# An antibody against a helix-turn-helix regulator

The surface this antibody Fv covers is a patchwork of loops, short strands and helix edges, where small nonpolar residues lie beside charged ones. It belongs to a helix-turn-helix transcriptional regulator from Alphaproteobacteria. Every structure here is computed, and each ranking reflects a predicted shift in binding rather than a measurement.

Target sequence: MANKIDTIFAALADPTRRAVVEQLAAGALPVKALAEPHAMALPSFLRHIEVLETAGLVATRKQGRSRMVALKPHALAPVDGWLDSQRSLWEGRLARLEAVARRLEIETNPMPGRDAPAKPRRDPQR

Starting design: VH: EVQLVQSGAEVKKPGDSLKISCKGSGYDFTSLLIGWVRQKPGKGLEWMGIINPLIEEARYSPSSLGQVSISVDKSISTAYLQWSSLKASDTAMYYCARLGDHDPRKRPPLAFAYWGQGTLVTVSS VL: QSVLTQPPSVSAAPGQKVTISCSGSNSKFRYLGFSWYQQLPETAPKLLIYENNKRPSGIPDRFSGSKSGTSATLGITGLQTGDEADYYCGTFDSGILSWVFGTGTKVTVL

A model of the two together, with the target as the first chain:
């Protein structure tokens, strides 16, 4: 699972692969239809699909004469977890910086800060 | 013509199991996501989850996760919403809804263009 | 938690214009286009507006939509008795990978 996050980020570092993920947001598409807006030969495009599939971001299925591609709904869960932990860490750092700034204000300004902070801390999910 | 036809109204008791259905016709059933939306009496619309019929994988809202199961039977173009043990608070109208058609060259519009007629589920002791 | 807030009700006389607001509290970059749904009494919702301001085929141009930041607005001109319904905004919130509907607005034709 730790190696999964690196693979997902590497897969999404490419603008073609990010565009493919967006194209699949409403459902499955045949590979040929998915490839159409990208200016590259089909074998080159198929390498992008393979990278996405290896990363667990898409699944492919043969349906009749078509190869269909679908986005996997839980593929980004490790990235979501990592981003949540980073957001929490940075919010903690901001709270500590606010405390230091308040302490410095008290030391340089004799009016004690009995007031609530000017604004409540923002919930990153809101 | 795209149609989503749902199973009929249900009257159940707390603890009962239930599986309601949504049959899609007029399009390639595996090509577009189908979602479930509930509306409790006198309340607004609440998204419950969505399923990709090709790979048969679902994603749930936080309030629905662990409370219901969303599945499909591709062979009969039908999506399902299922409870193993109903609660009185599950009394609601349940809609299936499909996203609109899209140009595969573009980012799709993520809006529910087609709706089933609704299935009223009443859970009372 | 993702919330789209709408006024509980609006009313106007036939022929008048009403507007319905839909306010999100999260970053505007999370909302991937606003949609609007009409729910006539005892019926399923019907899509009126998608991608902020586009109308599906069959929706008259007296229904209009717009977006500003985290807020969306539905406009109904030439109000008719048949427009008496509940109206919901909706969007896909990319921050939680979920569809979110507004709290709903009852339109009453006086």
């Amino acid at each position: 699972m730790a190696n999964k996050i690196d693979t997902i980020f590497a897969a999404l570092a490419d603008p073609t692969r990010r565009a493919v993920v967006e194209q699949l947001a409403a459902g499955a598409l045949p590979v040929k239809a998915l490839a159409e807006p990208h200016a590259m030969a089909l074998p080159s495009f198929l390498r992008h699909i393979e990278v996405l599939e290896t990363a667990g971001l898409v699944a492919t299925r043969k349906q009749g004469r078509s190869r269909m591609v679908a986005l996997k709904p839980h593929a980004l869960a490790p990235v979501d977890g990592w981003l949540d932990s980073q957001r929490s860490l940075w919010e903690g750092r901001l709270a500590r910086l606010e405390a230091v700034a308040r302490r410095l204000e008290i030391e340089t300004n004799p009016m004690p800060g009995r007031d609530a902070p000017a604004k409540p801390r923002r919930d990153p999910q809101r | 013509e795209v149609q989503l036809v749902q199973s009929g109204a249900e009257v159940k008791k707390p603890g009962d199991s239930l599986k309601i259905s949504c049959k899609g016709s007029g399009y390639d059933f595996t090509s577009l996501l189908i979602g479930w939306v509930r509306q409790k009496p006198g309340k607004g619309l609440e998204w419950m989850g969505i399923i990709n019929p090709l790979i048969e994988e679902a994603r749930y809202s936080p309030s629905s996760l662990g409370q219901v199961s969303i599945s499909v039977d591709k062979s009969i173009s039908t999506a399902y919403l299922q409870w193993s043990s109903l609660k009185a608070s599950d009394t609601a109208m349940y809609y299936c809804a499909r996203l609109g058609d899209h140009d595969p060259r573009k980012r799709p519009p993520l809006a529910f263009a087609y709706w089933g007629q609704g299935t009223l589920v009443t859970v009372s002791s | 938690q993702s919330v789209l807030t709408q006024p509980p009700s609006v009313s106007a006389a036939p022929g008048q214009k009403v507007t319905i607001s839909c306010s999100g509290s999260n970053s505007k970059f999370r909302y991937l286009g606003f949609s609007w749904y009409q729910q006539l009494p005892e019926t399923a919702p019907k899509l009126l507006i998608y991608e902020n301001n586009k109308r599906p085929s069959g929706i008259p141009d007296r229904f209009s939509g717009s977006k500003s930041g985290t807020s969306a607005t539905l406009g109904i001109t030439g109000l008719q008795t048949g427009d008496e319904a509940d109206y919901y905004c909706g969007t896909f919130d990319s921050g939680i990978l979920s569809w979110v509907f507004g709290t709903g607005t009852k339109v009453t034709v006086l």

Numbering is sequential along each chain. Binder residues are marked VH or VL. Each candidate is built on and compared with the incumbent, the best design so far.

## CDR-H3, CDR-H2 and CDR-L1

Q: How does changing VH Arg107 to Tyr and VL Asn26 to Gln affect the starting design?

A: The candidate ranks far worse and is dropped. VH Arg107 lies against target Glu22, while VL Asn26 has no stable contact. Losing a positive charge beside an acid may be costly, but the candidate cannot be docked with confidence, and neither change is isolated.

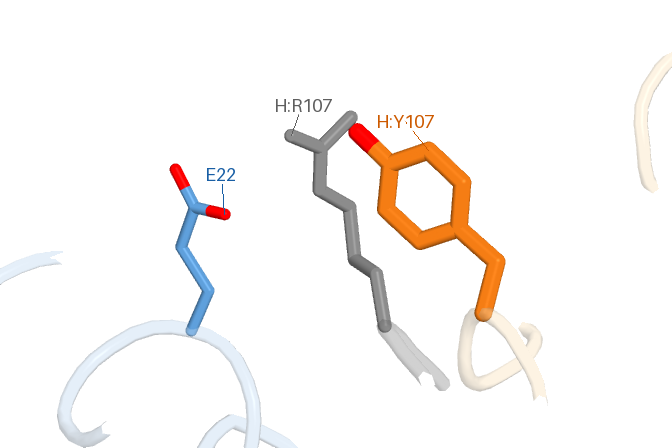
VH Arg107 to Tyr is overlaid on the earlier pose near target Glu22, with the old side chain gray, the new one orange and the target blue. In every panel, a dashed line is a polar contact in that particular model; the text follows the consensus of the predictions, so the two can differ.

Q: What comes of VH Asn52 to Thr?

A: It ranks better and becomes the incumbent. Asn grazes target Ala70 and Leu71, and Thr also brushes Pro73. A compact side chain with a methyl group may suit this nonpolar spot, though the contacts are faint.

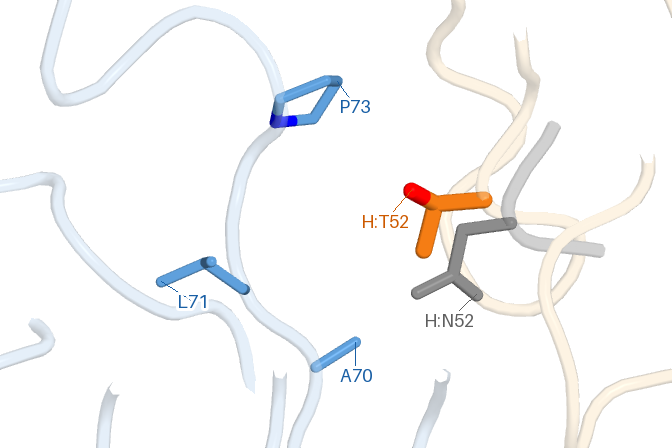
VH Asn52 to Thr is shown with target Ala70, Leu71 and Pro73.

Q: How do VH Ile55 to Val and VL Phe29 to Thr fare together?

A: They rank far worse. VH Ile55 rests on target Ala59, Arg61 and Lys72, and the shorter Val may fail to span them. VL Phe29 has no lasting contact but could support its own loop. With no reliable pose, both explanations remain guesses.

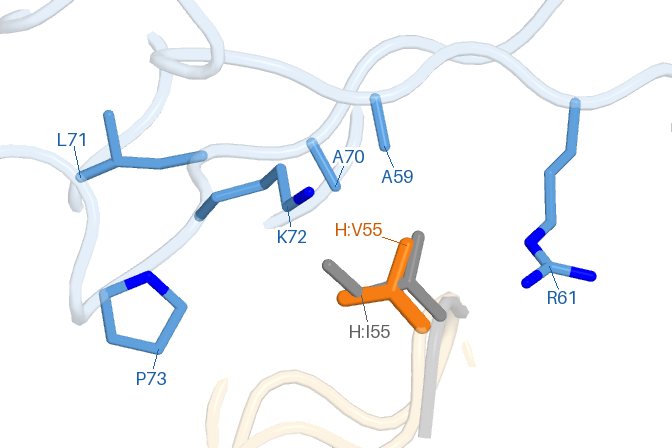
VH Ile55 to Val appears among target Ala59, Arg61 and Ala70 through Pro73.

## The VL loops and their VH neighbors

Q: What happens when VL Lys28 changes to Arg?

A: The ranking is about the same, so the incumbent stays. Lys has no persistent contact. In a shifted pose, the new Arg approaches target Arg87 while VL Arg30 leaves it, seemingly trading one pairing of positive charges for another.

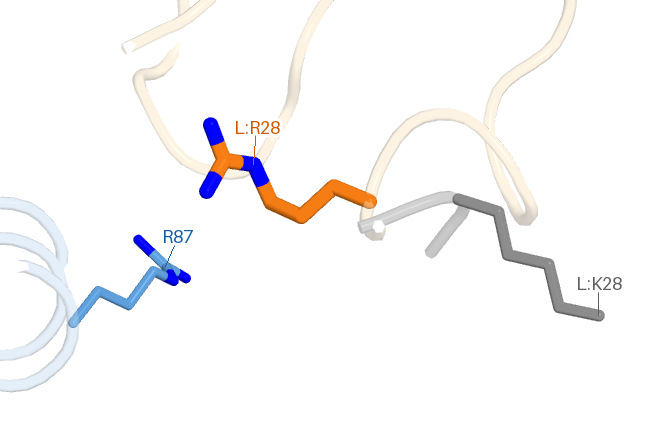
VL Lys28 to Arg is drawn near target Arg87, with the old binder overlaid on the new pose.

Q: Where do VH Ser31 to Thr and VL Arg30 to Trp leave the design?

A: It ranks worse, and both are discarded. VH Thr31 keeps the backbone hydrogen bond to target Ala28. VL Trp30 skims target Glu22 and removes a positive charge near Arg87, but VL Lys28 moves against that arginine instead. VH Ile55 gains target Ala70, while VH Leu32 loses Ala26 and VH Pro108 loses Ala25. That looser packing may explain the decline.

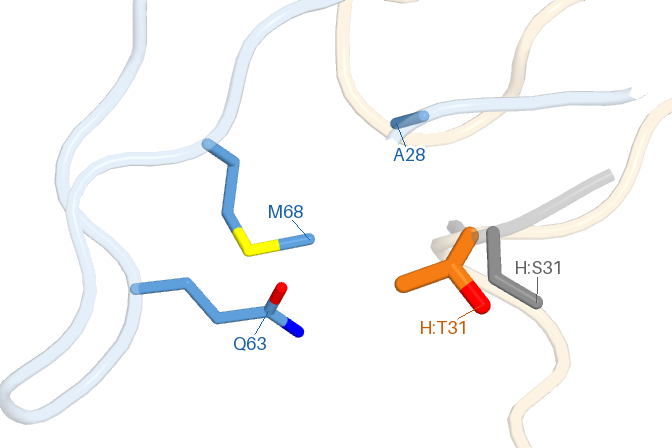
VH Ser31 to Thr is shown with target Ala28, Gln63 and Met68.

Q: What is the effect of VL Ser27 to Asn?

A: The candidate ranks about level and is not kept. Neither residue holds a steady contact in this comparison, which fits a neutral exchange of small polar side chains.

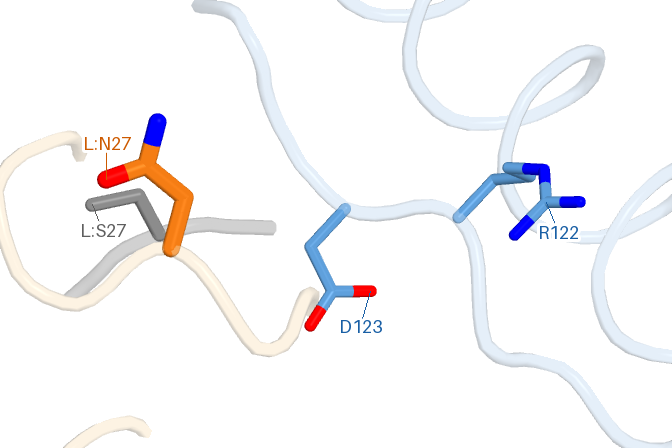
VL Ser27 to Asn is pictured with target Arg122 and Asp123.

Q: How does VH Glu57 to Asp perform alongside VL Tyr31 to Asn?

A: The pair ranks worse. VH Glu57 forms a salt bridge with target Lys72 and leans on Pro73, whereas VL Tyr31 has no consistent contact. Asp keeps the charge but may lack the reach. The pose is uncertain, however, and either change could be responsible.

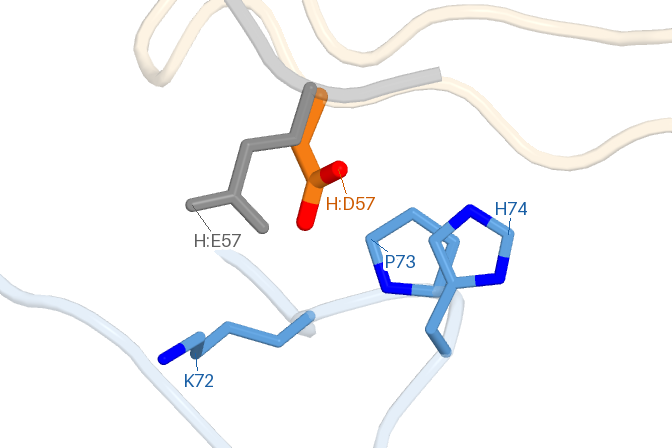
VH Glu57 to Asp appears beside target Lys72, Pro73 and His74.

Q: What follows from VL Leu97 to Gln?

A: This candidate ranks better and takes over as incumbent. Leu sits against target Leu76, while Gln gives that up and lightly touches Asp80. VL Arg30 also leaves target Arg87. A polar amide may suit the acidic neighbor, and reduced repulsion may help, but the contacts do not settle the cause.

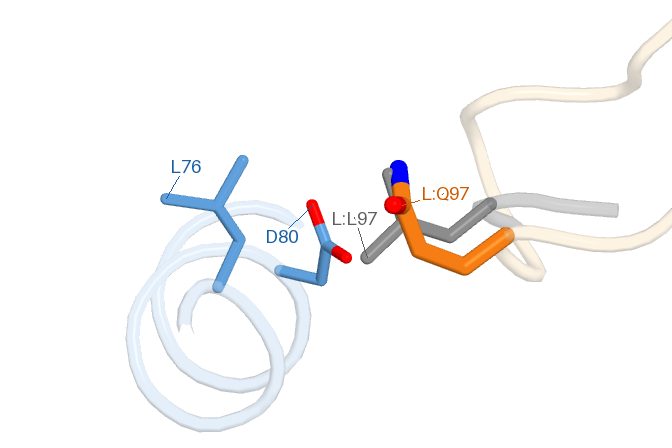
VL Leu97 to Gln is shown with target Leu76 and Asp80.

## CDR-H2 and the target's strands

Q: How does VH Thr52 to Trp compare?

A: It ranks worse, so Thr stays. Trp presses on target Pro73, which Thr only brushes, and VH Thr30 gains packing against Gln63. However, VH Ile55 loses target Ala59, Arg61 and Lys72. The large ring appears to win its contact by displacing a neighbor.

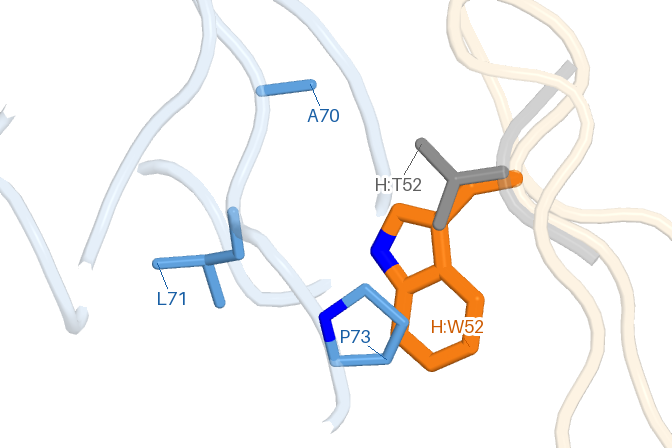
VH Thr52 to Trp is drawn with target Ala70, Leu71 and Pro73.

Q: What results from VH Asp28 to Glu with VH Ile55 to Leu?

A: The candidate ranks better, and both changes carry forward. VH Glu28 preserves the hydrogen bond to target Gln63. VH Leu55 keeps target Ala59, Arg61 and Lys72 and adds Ala70. Its different branching may fit the strands more fully, though neither change earns the credit alone. The gain comes despite VH Arg107 losing a salt bridge to target Glu22 and VL Lys28 approaching Arg87.

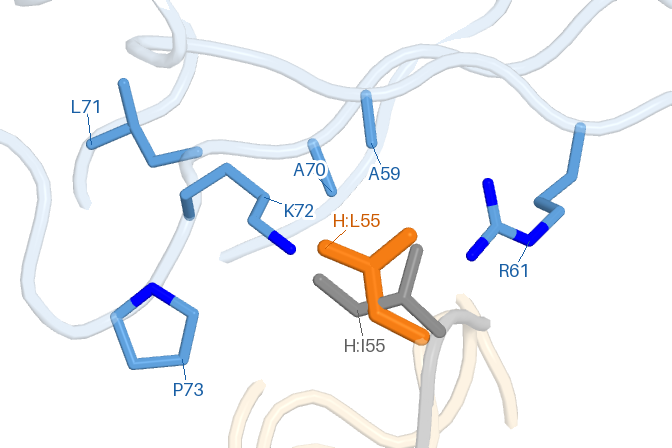
VH Ile55 to Leu appears among target Ala59, Arg61 and Ala70 through Pro73.

Q: And VH Thr52 to Asn, restoring the starting residue?

A: That ranks far worse. Asn still grazes target Ala70 and Leu71 but misses Pro73, and VL Lys28 moves away from Arg87. The preference for Thr thus holds in two backgrounds, although these small contact differences do not explain so large a fall.

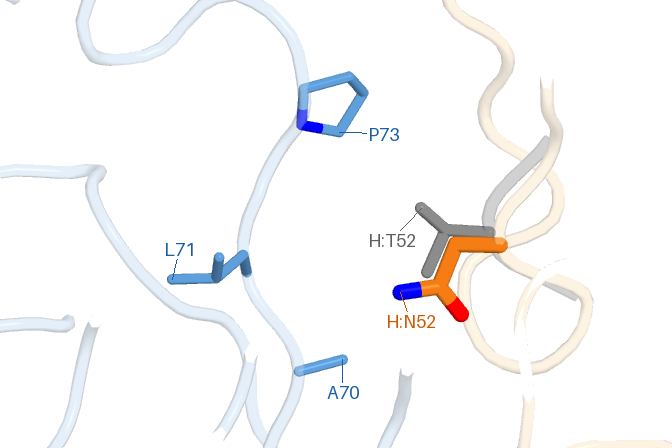
VH Thr52 to Asn is shown beside target Ala70, Leu71 and Pro73.

## Around target Ala26 and Ala28

Q: How do VH Leu33 to Phe and VH Leu99 to Tyr turn out?

A: Together they rank far worse and are set aside. VH Phe33 retains the backbone hydrogen bond to target Ala26 and the packing on Ala26 and Gly27. VH Tyr99 still meets Ala26, and the only loss is VL Lys28's proximity to target Arg87. The contacts offer no explanation, though two rings may crowd this loop.

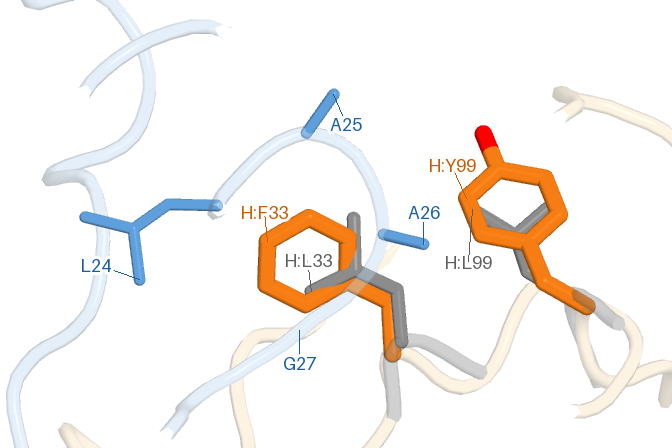
VH Leu33 to Phe and VH Leu99 to Tyr are drawn with target Leu24 through Gly27.

Q: What about VH Leu54 to Asn combined with VL Gly95 to Leu?

A: The candidate ranks far worse. VH Leu54 nestles against target Ala28, Arg61 and Met68, and VL Gly95 shares a backbone hydrogen bond with Leu76. Asn sacrifices nonpolar surface, while a side chain on the glycine could obstruct the backbone's approach. Either is plausible, and no trustworthy pose emerges to separate them.

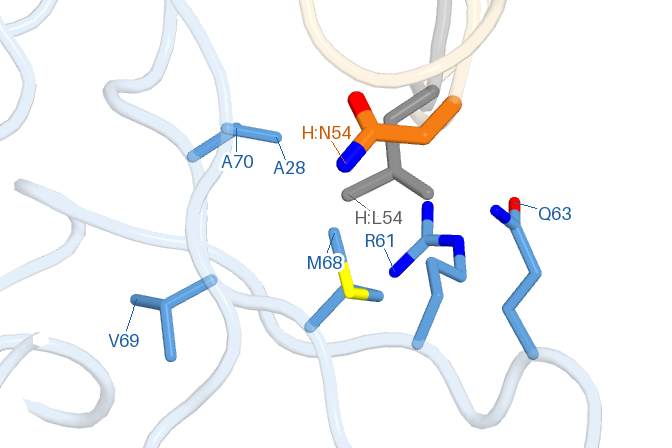
VH Leu54 to Asn is overlaid on the earlier pose among target Ala28, Arg61, Gln63 and Met68 through Ala70.

Q: Where does VH Leu99 to Gln land?

A: It ranks far worse, leaving the incumbent in place. Leu covers target Ala26, whose methyl group offers an amide no hydrogen-bonding partner. That mismatch is a likely cause, although the candidate's placement is unresolved.

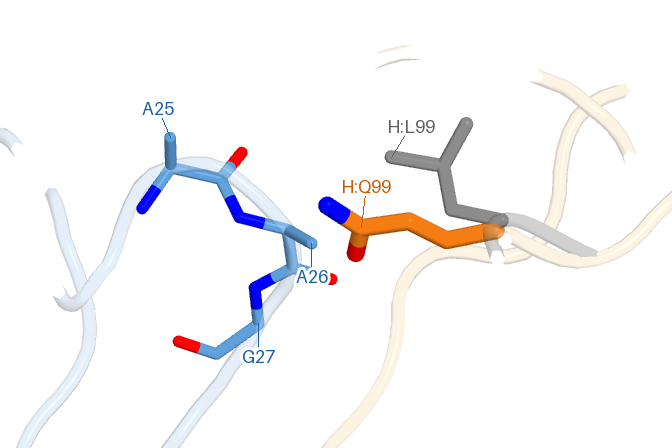
VH Leu99 to Gln is overlaid on the earlier pose beside target Ala25, Ala26 and Gly27.

Q: How does VH Leu99 to Phe do?

A: Phe ranks far worse too. It still contacts target Ala26, but the pose shifts and VL Lys28 leaves Arg87. Taken with the Gln and Tyr candidates, this suggests that the position needs leucine's size and shape as well as its nonpolar character.

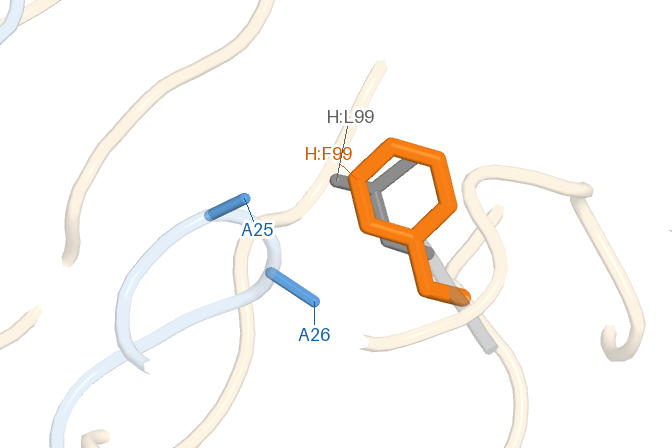
VH Leu99 to Phe is shown with target Ala25 and Ala26.

Q: What does VH Ser31 to Thr do on its own?

A: It ranks worse, and Ser remains. The backbone hydrogen bond to target Ala28 survives, so the contacts do not reveal why. The extra methyl may be awkward here, and this change could account for some of its earlier decline alongside VL Trp30.

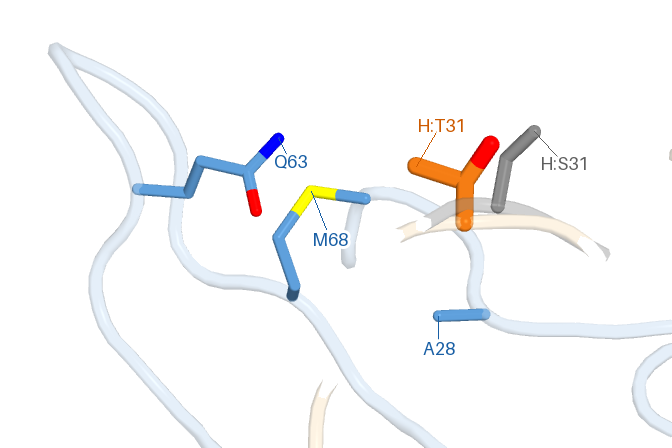
VH Ser31 to Thr appears near target Ala28, Gln63 and Met68.

## The whole interface

The best design carries VH Asp28 to Glu, VH Asn52 to Thr, VH Ile55 to Leu and VL Leu97 to Gln. It ranks far better than the start, and its predicted interface is confident.

Final design: VH: EVQLVQSGAEVKKPGDSLKISCKGSGYEFTSLLIGWVRQKPGKGLEWMGIITPLLEEARYSPSSLGQVSISVDKSISTAYLQWSSLKASDTAMYYCARLGDHDPRKRPPLAFAYWGQGTLVTVSS VL: QSVLTQPPSVSAAPGQKVTISCSGSNSKFRYLGFSWYQQLPETAPKLLIYENNKRPSGIPDRFSGSKSGTSATLGITGLQTGDEADYYCGTFDSGIQSWVFGTGTKVTVL

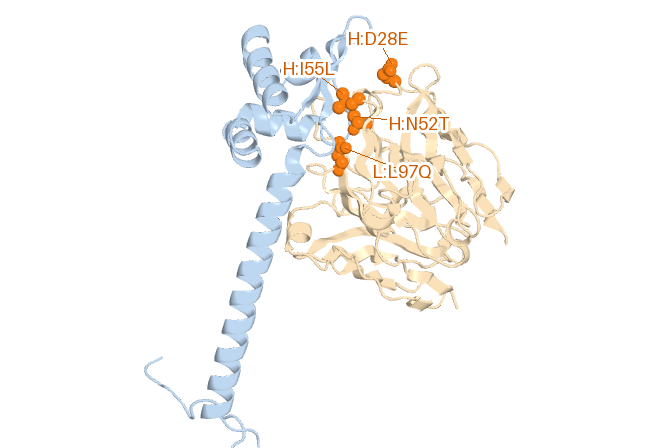
The final complex shows the target in pale blue, the binder in pale orange and the changed side chains as orange spheres.

The predictions favor aliphatic packing around target Ala25 to Gly27, supplied by VH Leu32, Leu33, Leu99, Pro108 and Leu110. Backbone hydrogen bonds join VH Leu33 to target Ala26, VH Ser31 to Ala28 and VL Gly95 to Leu76. Leucines at VH 54 and 55 cover the target's strands, with a compact Thr preferred at VH 52.

Polar contacts complete the modelled interface. VH Glu28 and Thr30 bond to target Gln63, VH Glu57 to Lys72, VH Arg59 to His74 and VL Lys28 to Asp80. At VL 97, the predictions prefer Gln, which ends up against target Pro73.

They disfavor Phe or Gln at VH 99, Trp or Asn at VH 52, and Thr at VH 31. On evidence from paired changes only, they also caution against shortening VH 55 or 57, making VH 54 polar, placing rings at VH 33 or 107, and enlarging VL Gly95.